# A minibinder against a Bacillales Rho termination factor-like N-terminal domain-containing protein

Target sequence: MPMFTANSYLSHKGSLVEPGADVELTEEQAKHLGDKVTPHAAAPEKPLEEKTVAELKAEAKQLEIEGYNDLKKDELVKAISESQK

Starting binder, 94 residues: SAVRIARRAARRVERIAGMPDRVRRARRIVRRVLRRMRGRGYDEEIRAFARAARLNFEAYDAGRIGSAAEAVENILANFKLLINELEEAARASQ

Co-folded model of the target and the binder:
């Protein structure tokens, strides 16, 4: 589930999000908001596989898998198989 | 329907975004939406939207948002979030 930092006051899920606070948004929602949110810098601080390939993790984040990209690297596996239990 | 009210309002915000008095017009659009949504079953979503809109306008008035364009963009962003939440709620009631 991707996390973002709000750059302005937003309402989300019936609650107020203040500038600077973290907010969980789908990628589609974030795309509509443009620069009113910034991905948690984290666009991974990832681990590789646990750590890089962020891939998966990000993917896993939702597992919508589209697989964009995931070739394989352990792919999916890790994230998928486990991330979701 | 509530979704249609919010969509129409967002389109109006987009149309007035280039006008010299766009912040005043955006406030009016927000107030009208709040009036039209009253009692339609989405009170929590609308209350959160109203708080976010009010705080954005207050930040603009206090100089913490430095341009009218940014203030209006923030309001539009909140309309987009509101529309998404209303669509989800409507879909869940099917």
């Amino acid at each position: 589930m991707p996390m973002f930092t709000a750059n302005s006051y937003l309402s989300h899920k019936g609650s107020l999000v203040e500038p600077g606070a973290d907010v969980e948004l789908t990628e589609e929602q974030a795309k509509h908001l443009g620069d009113k949110v910034t991905p948690h810098a984290a666009a991974p601080e990832k681990p590789l596989e646990e750590k890089t390939v962020a891939e998966l993790k990000a993917e896993a984040k939702q597992l919508e898998i589209e697989g964009y990209n995931d070739l394989k690297k352990d792919e999916l596996v890790k994230a998928i198989s486990e991330s979701q239990k | 329907s509530a979704v249609r009210i919010a969509r129409r309002a967002a389109r109006r915000v987009e149309r007035i975004a280039g006008m010299p008095d766009r912040v005043r017009r955006a406030r009016r659009i927000v107030r009208r939406v709040l009036r039209r949504m009253r009692g339609r079953g989405y009170d929590e979503e609308i209350r959160a939207f109203a708080r976010a809109a009010r705080l954005n306008f207050e930040a603009y008035d206090a100089g913490r948002i430095g341009s009218a364009a940014e203030a209006v963009e923030n309001i539009l962003a909140n309309f987009k979030l509101l529309i998404n939440e209303l669509e989800e709620a409507a879909r869940a009631s099917q």

The site on the target has two parts: a stretch of strands and loops from Ser8 to Leu16, and a helix carrying His32 and Leu33 that leads into a loop with Asp35 and Lys36. The binder lays helix 3 along the first part, while helix 4 spans both. All structures and outcomes here come from a structure prediction model, so real binding may differ. Each trial makes one swap in the working design, the best so far, and is compared with it.

## The binder's helices 3 and 4

Q: Would the K80R variant engage the target better than the starting binder?

A: No, neither is predicted to bind better. The binder's Lys80, on helix 4, rests against the target's His32. Arginine keeps that contact and adds a hydrogen bond to the His32 backbone, with no evident gain, so lysine stays.

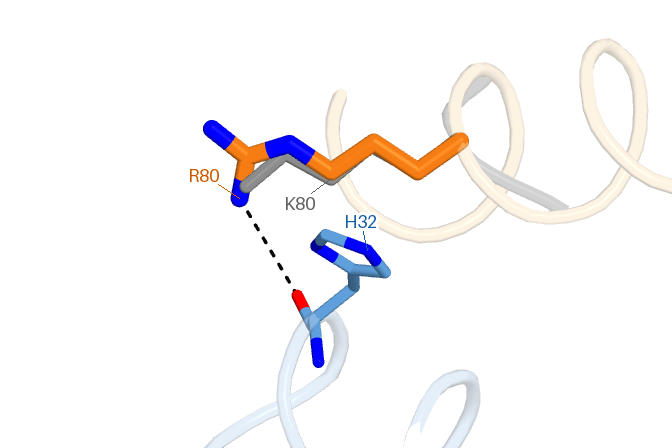
K80R beside the target's His32, with the old side chain in gray, the new one in orange and the target residue in blue. Throughout, dashed lines are the polar contacts of just the one model drawn; only those that persist from model to model count as bonds in the text.

Q: Can A52P go in without a loss of binding?

A: Yes, predicted binding holds steady. The binder's Ala52, on helix 3, touches the target's Leu10 and Ser11, and proline reaches Tyr9 and Leu16 too. Meanwhile, the binder's Ala48 loses the target's Ser15, and its Asn78 loses both packing with Leu10 and a hydrogen bond to the Ser11 backbone. Gains and losses may cancel, and alanine stays.

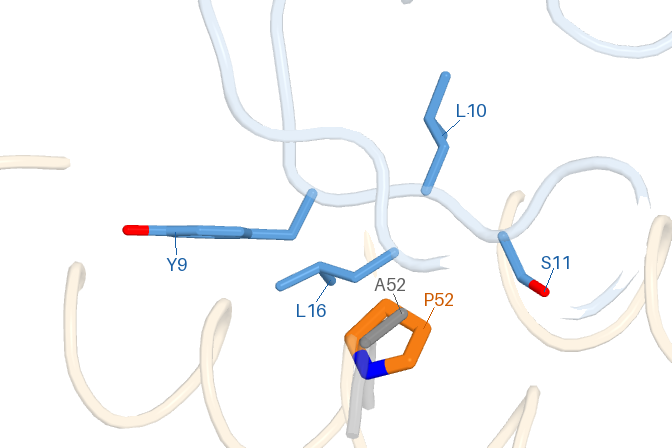
A52P with the target's Tyr9, Leu10, Ser11 and Leu16.

Q: How does A48L alter the interaction?

A: The predicted interaction is diminished. The binder's Ala48, on helix 3, lies against the target's Gly14 and Ser15. The leucine variant cannot be placed reliably, so its contacts are unknown. A close approach to glycine may leave little room for a larger side chain.

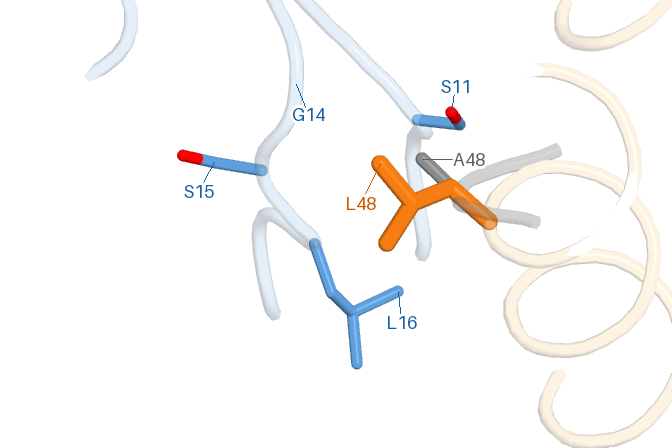
A48L with the target's Ser11, Gly14, Ser15 and Leu16.

Q: Does E44A improve, impair or maintain binding?

A: It is expected to maintain binding. The binder's Glu44, on helix 3, only grazes the target's Gly14, as does alanine. The acidic group seems to contribute little, and the working design is unchanged.

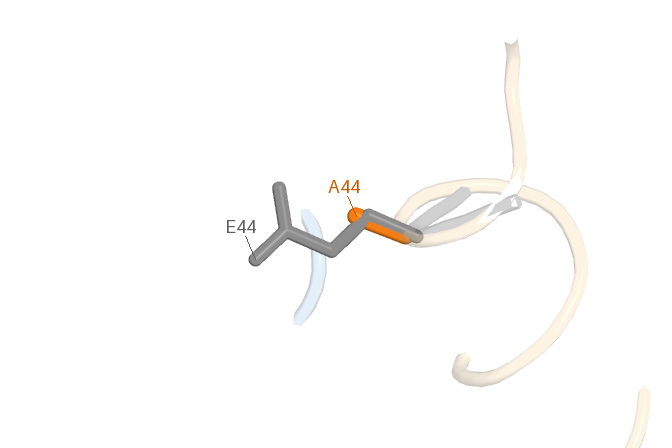
E44A, with no target residue near enough to be drawn.

## Helix 4 along the target's His32 to Lys36

Q: Would A77I be preferred over the working design?

A: No, the working design is predicted to bind better. The binder's Ala77 makes only light contact with the target's Leu33 and Lys36. Isoleucine yields no dependable model of the complex, perhaps because its branched side chain needs more space than this gap offers.

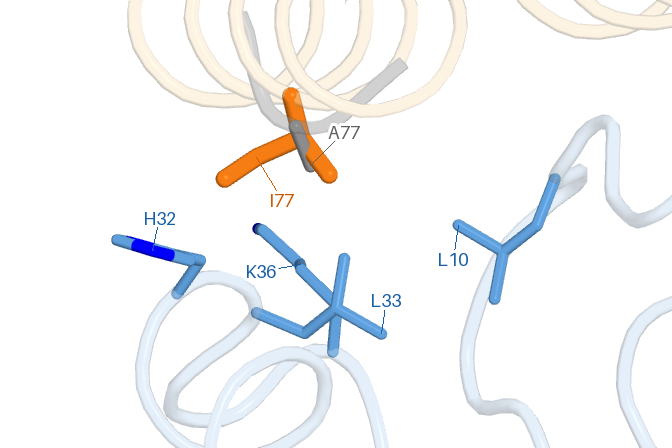
A77I with the target's Leu10, His32, Leu33 and Lys36.

Q: Can E73Y be made without losing binding?

A: No, binding is expected to drop. The binder's Glu73 forms a salt bridge with the target's Lys36, though it also lies near the like-charged Asp35. With tyrosine, the binder's placement is uncertain. Losing the salt bridge plausibly costs more than relieving the repulsion gains.

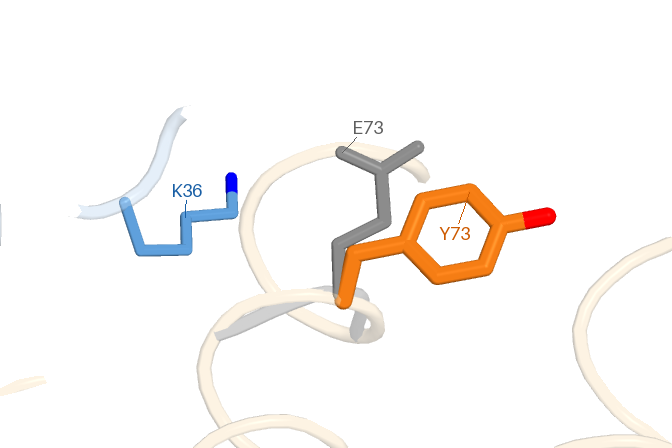
E73Y laid onto the earlier design's pose, beside the target's Lys36.

Q: What does K80Y do to the interaction?

A: The predicted interaction is enhanced, and this variant becomes the working design. The binder's Tyr80 lies against the target's His32, as lysine did, and its flat ring may suit the histidine better than flexible lysine or arginine. Elsewhere, the binder's Asn84 gains contact with the target's Gln29, while its Glu85 loses the target's His12.

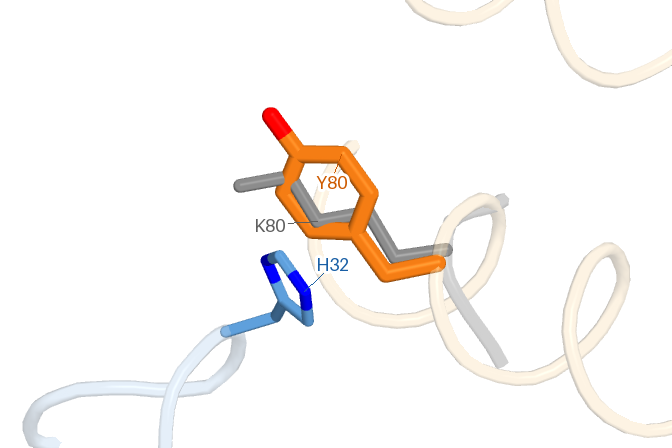
K80Y beside the target's His32.

Q: Is A77Y likely to improve, impair or maintain binding?

A: It is predicted to impair binding severely. Alanine at binder position 77 just brushes the target's Leu33 and Lys36, while tyrosine gives no trustworthy bound arrangement. Together with isoleucine, this suggests that light contact need not mean spare room.

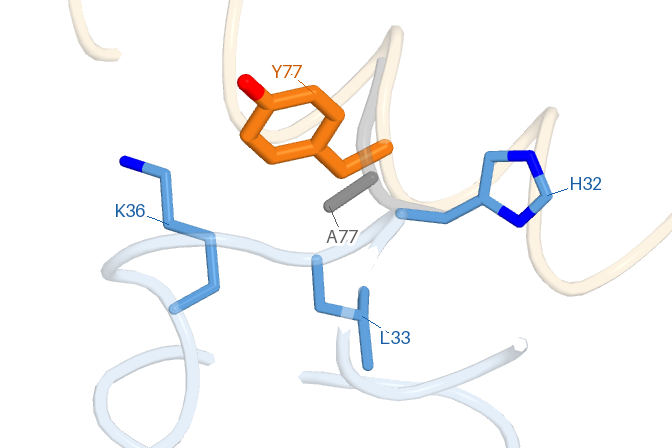
A77Y with the target's His32, Leu33 and Lys36.

## Around the target's His12 to Leu16

Q: Would E85D be favored over the working design?

A: Yes, it is predicted to bind far better, and the swap is carried forward. The binder's Glu85, on helix 4, touches the target's Lys13 and hydrogen-bonds to its backbone. Aspartate keeps the bond and packs against the target's His12 instead. Being one carbon shorter, it may hold its carboxylate against this turn with less strain or less loss of flexibility. The binder's Asn56 also stops packing against the target's Tyr9.

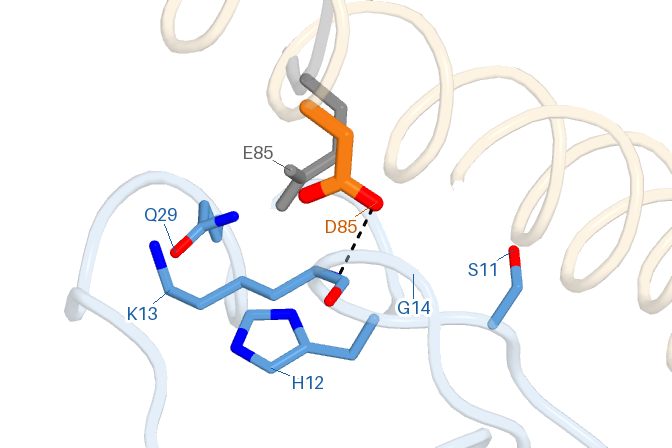
E85D with the target's Ser11, His12, Lys13, Gly14 and Gln29.

Q: Can R51N go in without costing any binding?

A: No, predicted binding falls. The binder's Arg51, on helix 3, leans on the target's Leu16, which asparagine scarcely reaches. Arginine's long aliphatic stem probably covers the leucine in a way that a short polar side chain cannot.

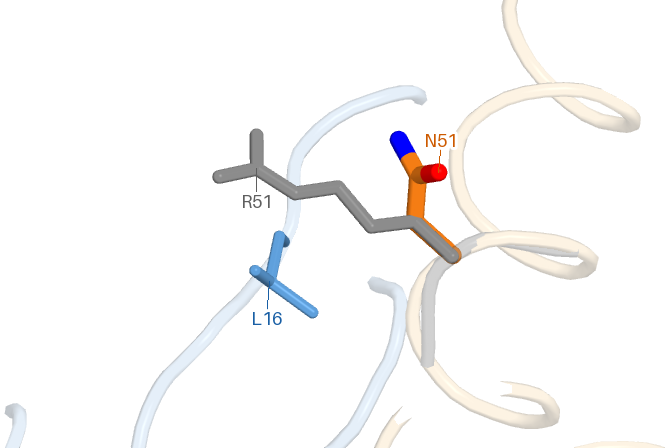
R51N beside the target's Leu16.

Q: How does E45H change the interaction?

A: It leaves the predicted strength about the same. The binder's Glu45, on helix 3, skims the target's Gly14. Histidine meets the target's Lys13, which the binder's Asp85 now packs against too. These added contacts bring no clear benefit, so glutamate stays.

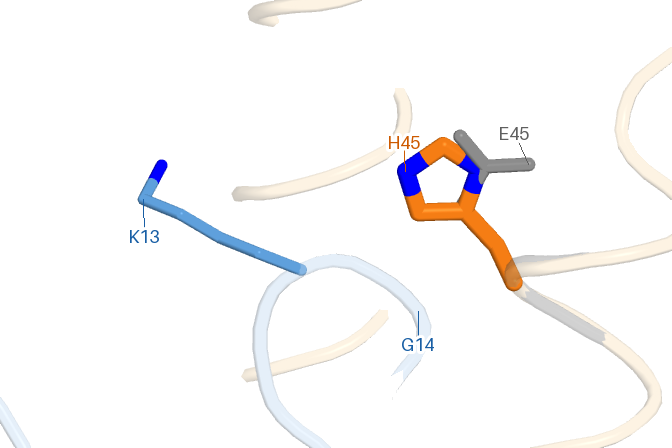
E45H with the target's Lys13 and Gly14.

Q: Should E44V strengthen, weaken or maintain binding?

A: It is predicted to maintain binding. In the current working design, the binder's Glu44 rests on the target's Gly14, and valine does likewise. This contact seems indifferent to charge, and the swap is not kept.

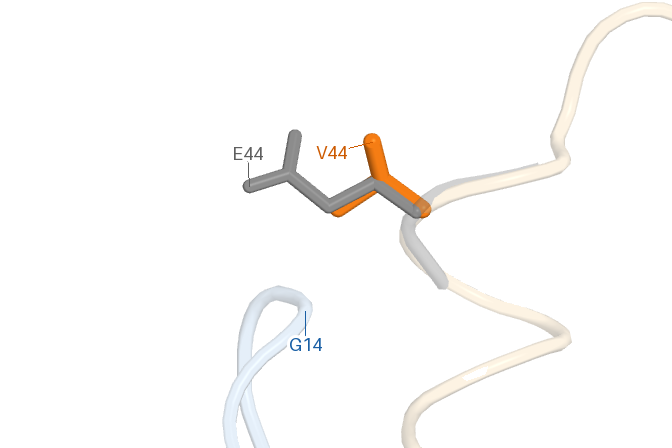
E44V beside the target's Gly14.

Q: Would D85N engage the target better than the working design?

A: No, its predicted binding is far worse. The binder's Asp85 packs against the target's His12 and hydrogen-bonds to the Lys13 backbone. Asparagine loses that bond and only brushes Ser11, His12 and Lys13, although the binder's Asn56 regains its packing with the target's Tyr9. Aspartate and asparagine are nearly the same size, which points to the charged carboxylate, a stronger hydrogen-bond acceptor than the amide. Given the glutamate result, both charge and length appear to matter.

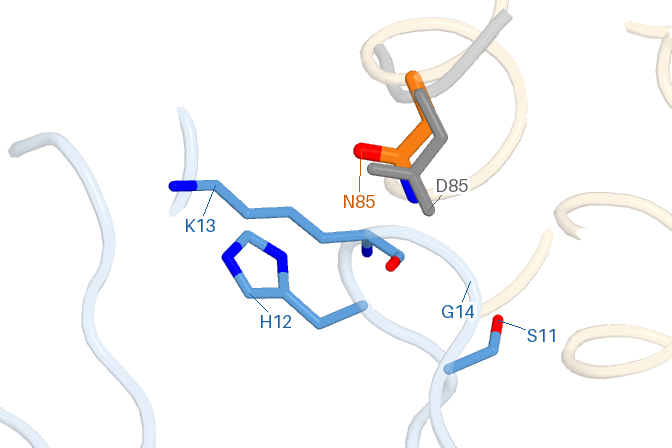
D85N with the target's Ser11, His12, Lys13 and Gly14.

## The binder's helices 1 and 3

Q: Can A10Y be made without a loss of binding?

A: Yes, binding is expected to improve, and the swap joins the working design. The binder's Ala10, on helix 1, has no consistent contact with the target, whereas tyrosine reaches far enough to hydrogen-bond to the target's His32. The binder's Tyr80 also takes over from Asn84 in packing against the target's Gln29. Bringing another helix into the interface plausibly explains the gain.

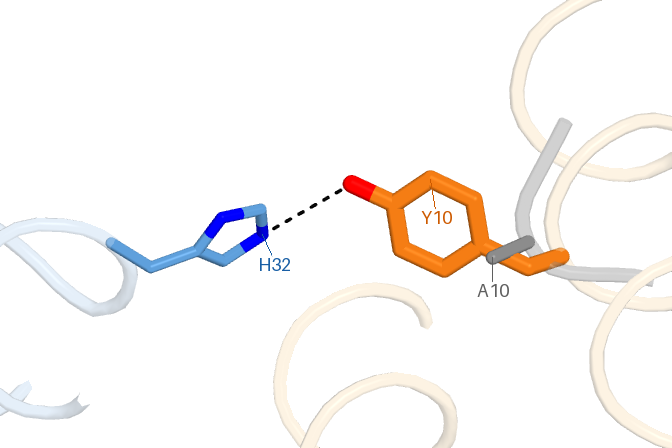
A10Y beside the target's His32.

Q: What effect does E44R have on the interaction?

A: Its predicted strength is essentially unaltered. The binder's Glu44 hardly meets the target's Gly14, while arginine packs against it and hydrogen-bonds to the target's Lys13 backbone. Pinning down a long, flexible side chain may cost as much as the bond returns. Glutamate stays.

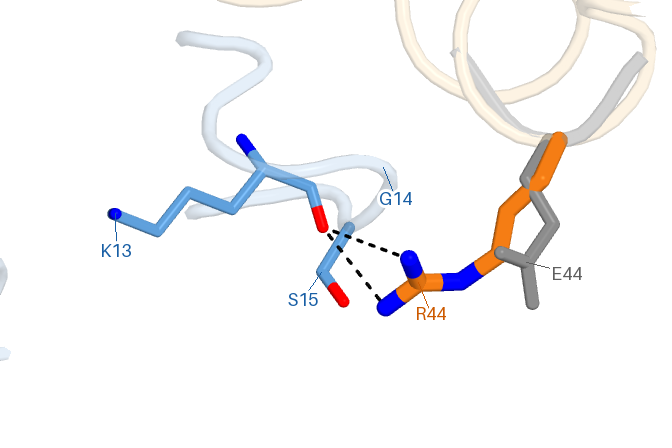
E44R with the target's Lys13, Gly14 and Ser15.

Q: Does N56L improve, impair or maintain binding?

A: It is predicted to impair binding. The binder's Asn56, on helix 3, hydrogen-bonds to the backbone of the target's Tyr9. Leucine can only rest against that residue, which may leave a backbone group without a partner. Helix 4 contacts change too: the binder's Asn74 trades its hydrogen bond to the target's Lys36 for one to Ser8, its Asn78 gains one to Ser11, and its Glu73 is no longer close to Asp35.

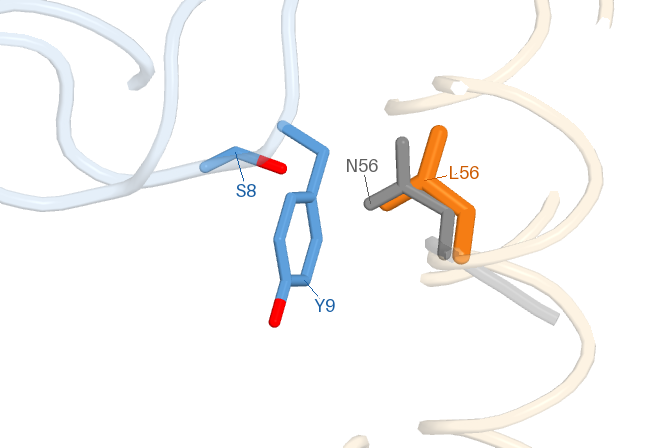
N56L with the target's Ser8 and Tyr9.

Q: Would A48L be preferred over the working design as it now stands?

A: No, the working design is predicted to bind better. This time the variant's contacts can be modelled: leucine at binder position 48 keeps the target's Gly14 but loses Ser15. The target's His12 also packs against the binder's Leu81 in place of Asp85. The extra bulk may nudge the binder out of its preferred seat.

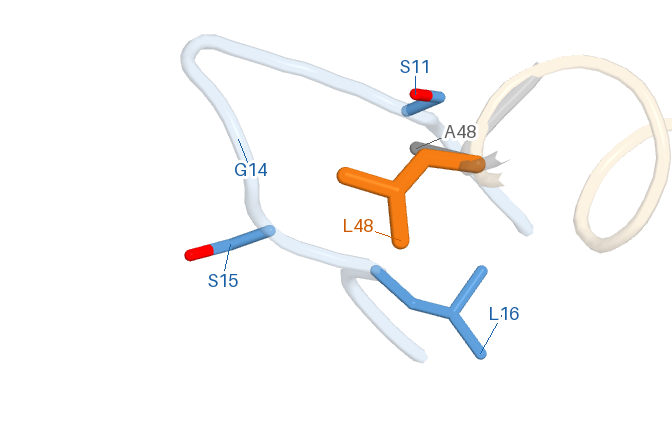
A48L, with the old binder laid onto the new pose, near the target's Ser11, Gly14, Ser15 and Leu16.

## The whole interface

The best design overall carries A10Y/K80Y/E85D. It is predicted to bind far better than the start, and its interface is modelled with confidence.

Final sequence: SAVRIARRAYRRVERIAGMPDRVRRARRIVRRVLRRMRGRGYDEEIRAFARAARLNFEAYDAGRIGSAAEAVENILANFYLLINDLEEAARASQ

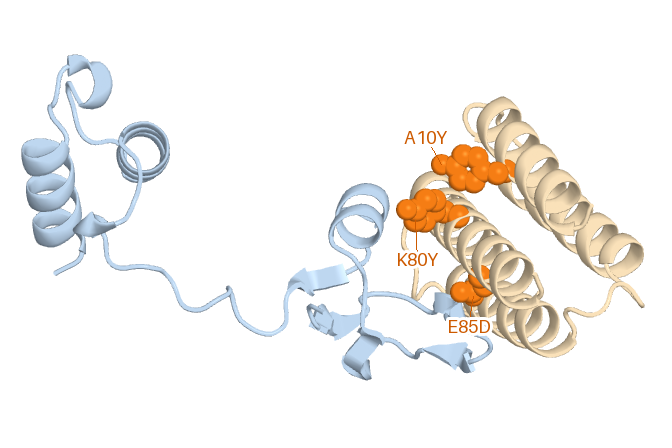
The final complex, with the target in pale blue, the binder in pale orange and the side chains changed by A10Y/K80Y/E85D as orange spheres.

The predictions strongly favor aspartate at binder position 85, facing the target's His12 and Lys13 backbone, over longer glutamate or neutral asparagine. Around the target's His32 they favor two binder tyrosines, Tyr80 for packing and Tyr10 for a hydrogen bond.

They also favor keeping the binder's long Arg51 over the target's Leu16, its polar Asn56 at the Tyr9 backbone and its acidic Glu73 beside Lys36. The binder's Leu55 and Leu81 supply hydrophobic packing, and its Asn74, Asn78 and Asn84 supply hydrogen bonds, though no trial tests these directly.

The predictions argue against bulk at binder positions 48 and 77, where alanine beats every larger residue tried. Binder positions 44, 45 and 52 tolerate the swaps tried, but extra contacts there bring no predicted gain.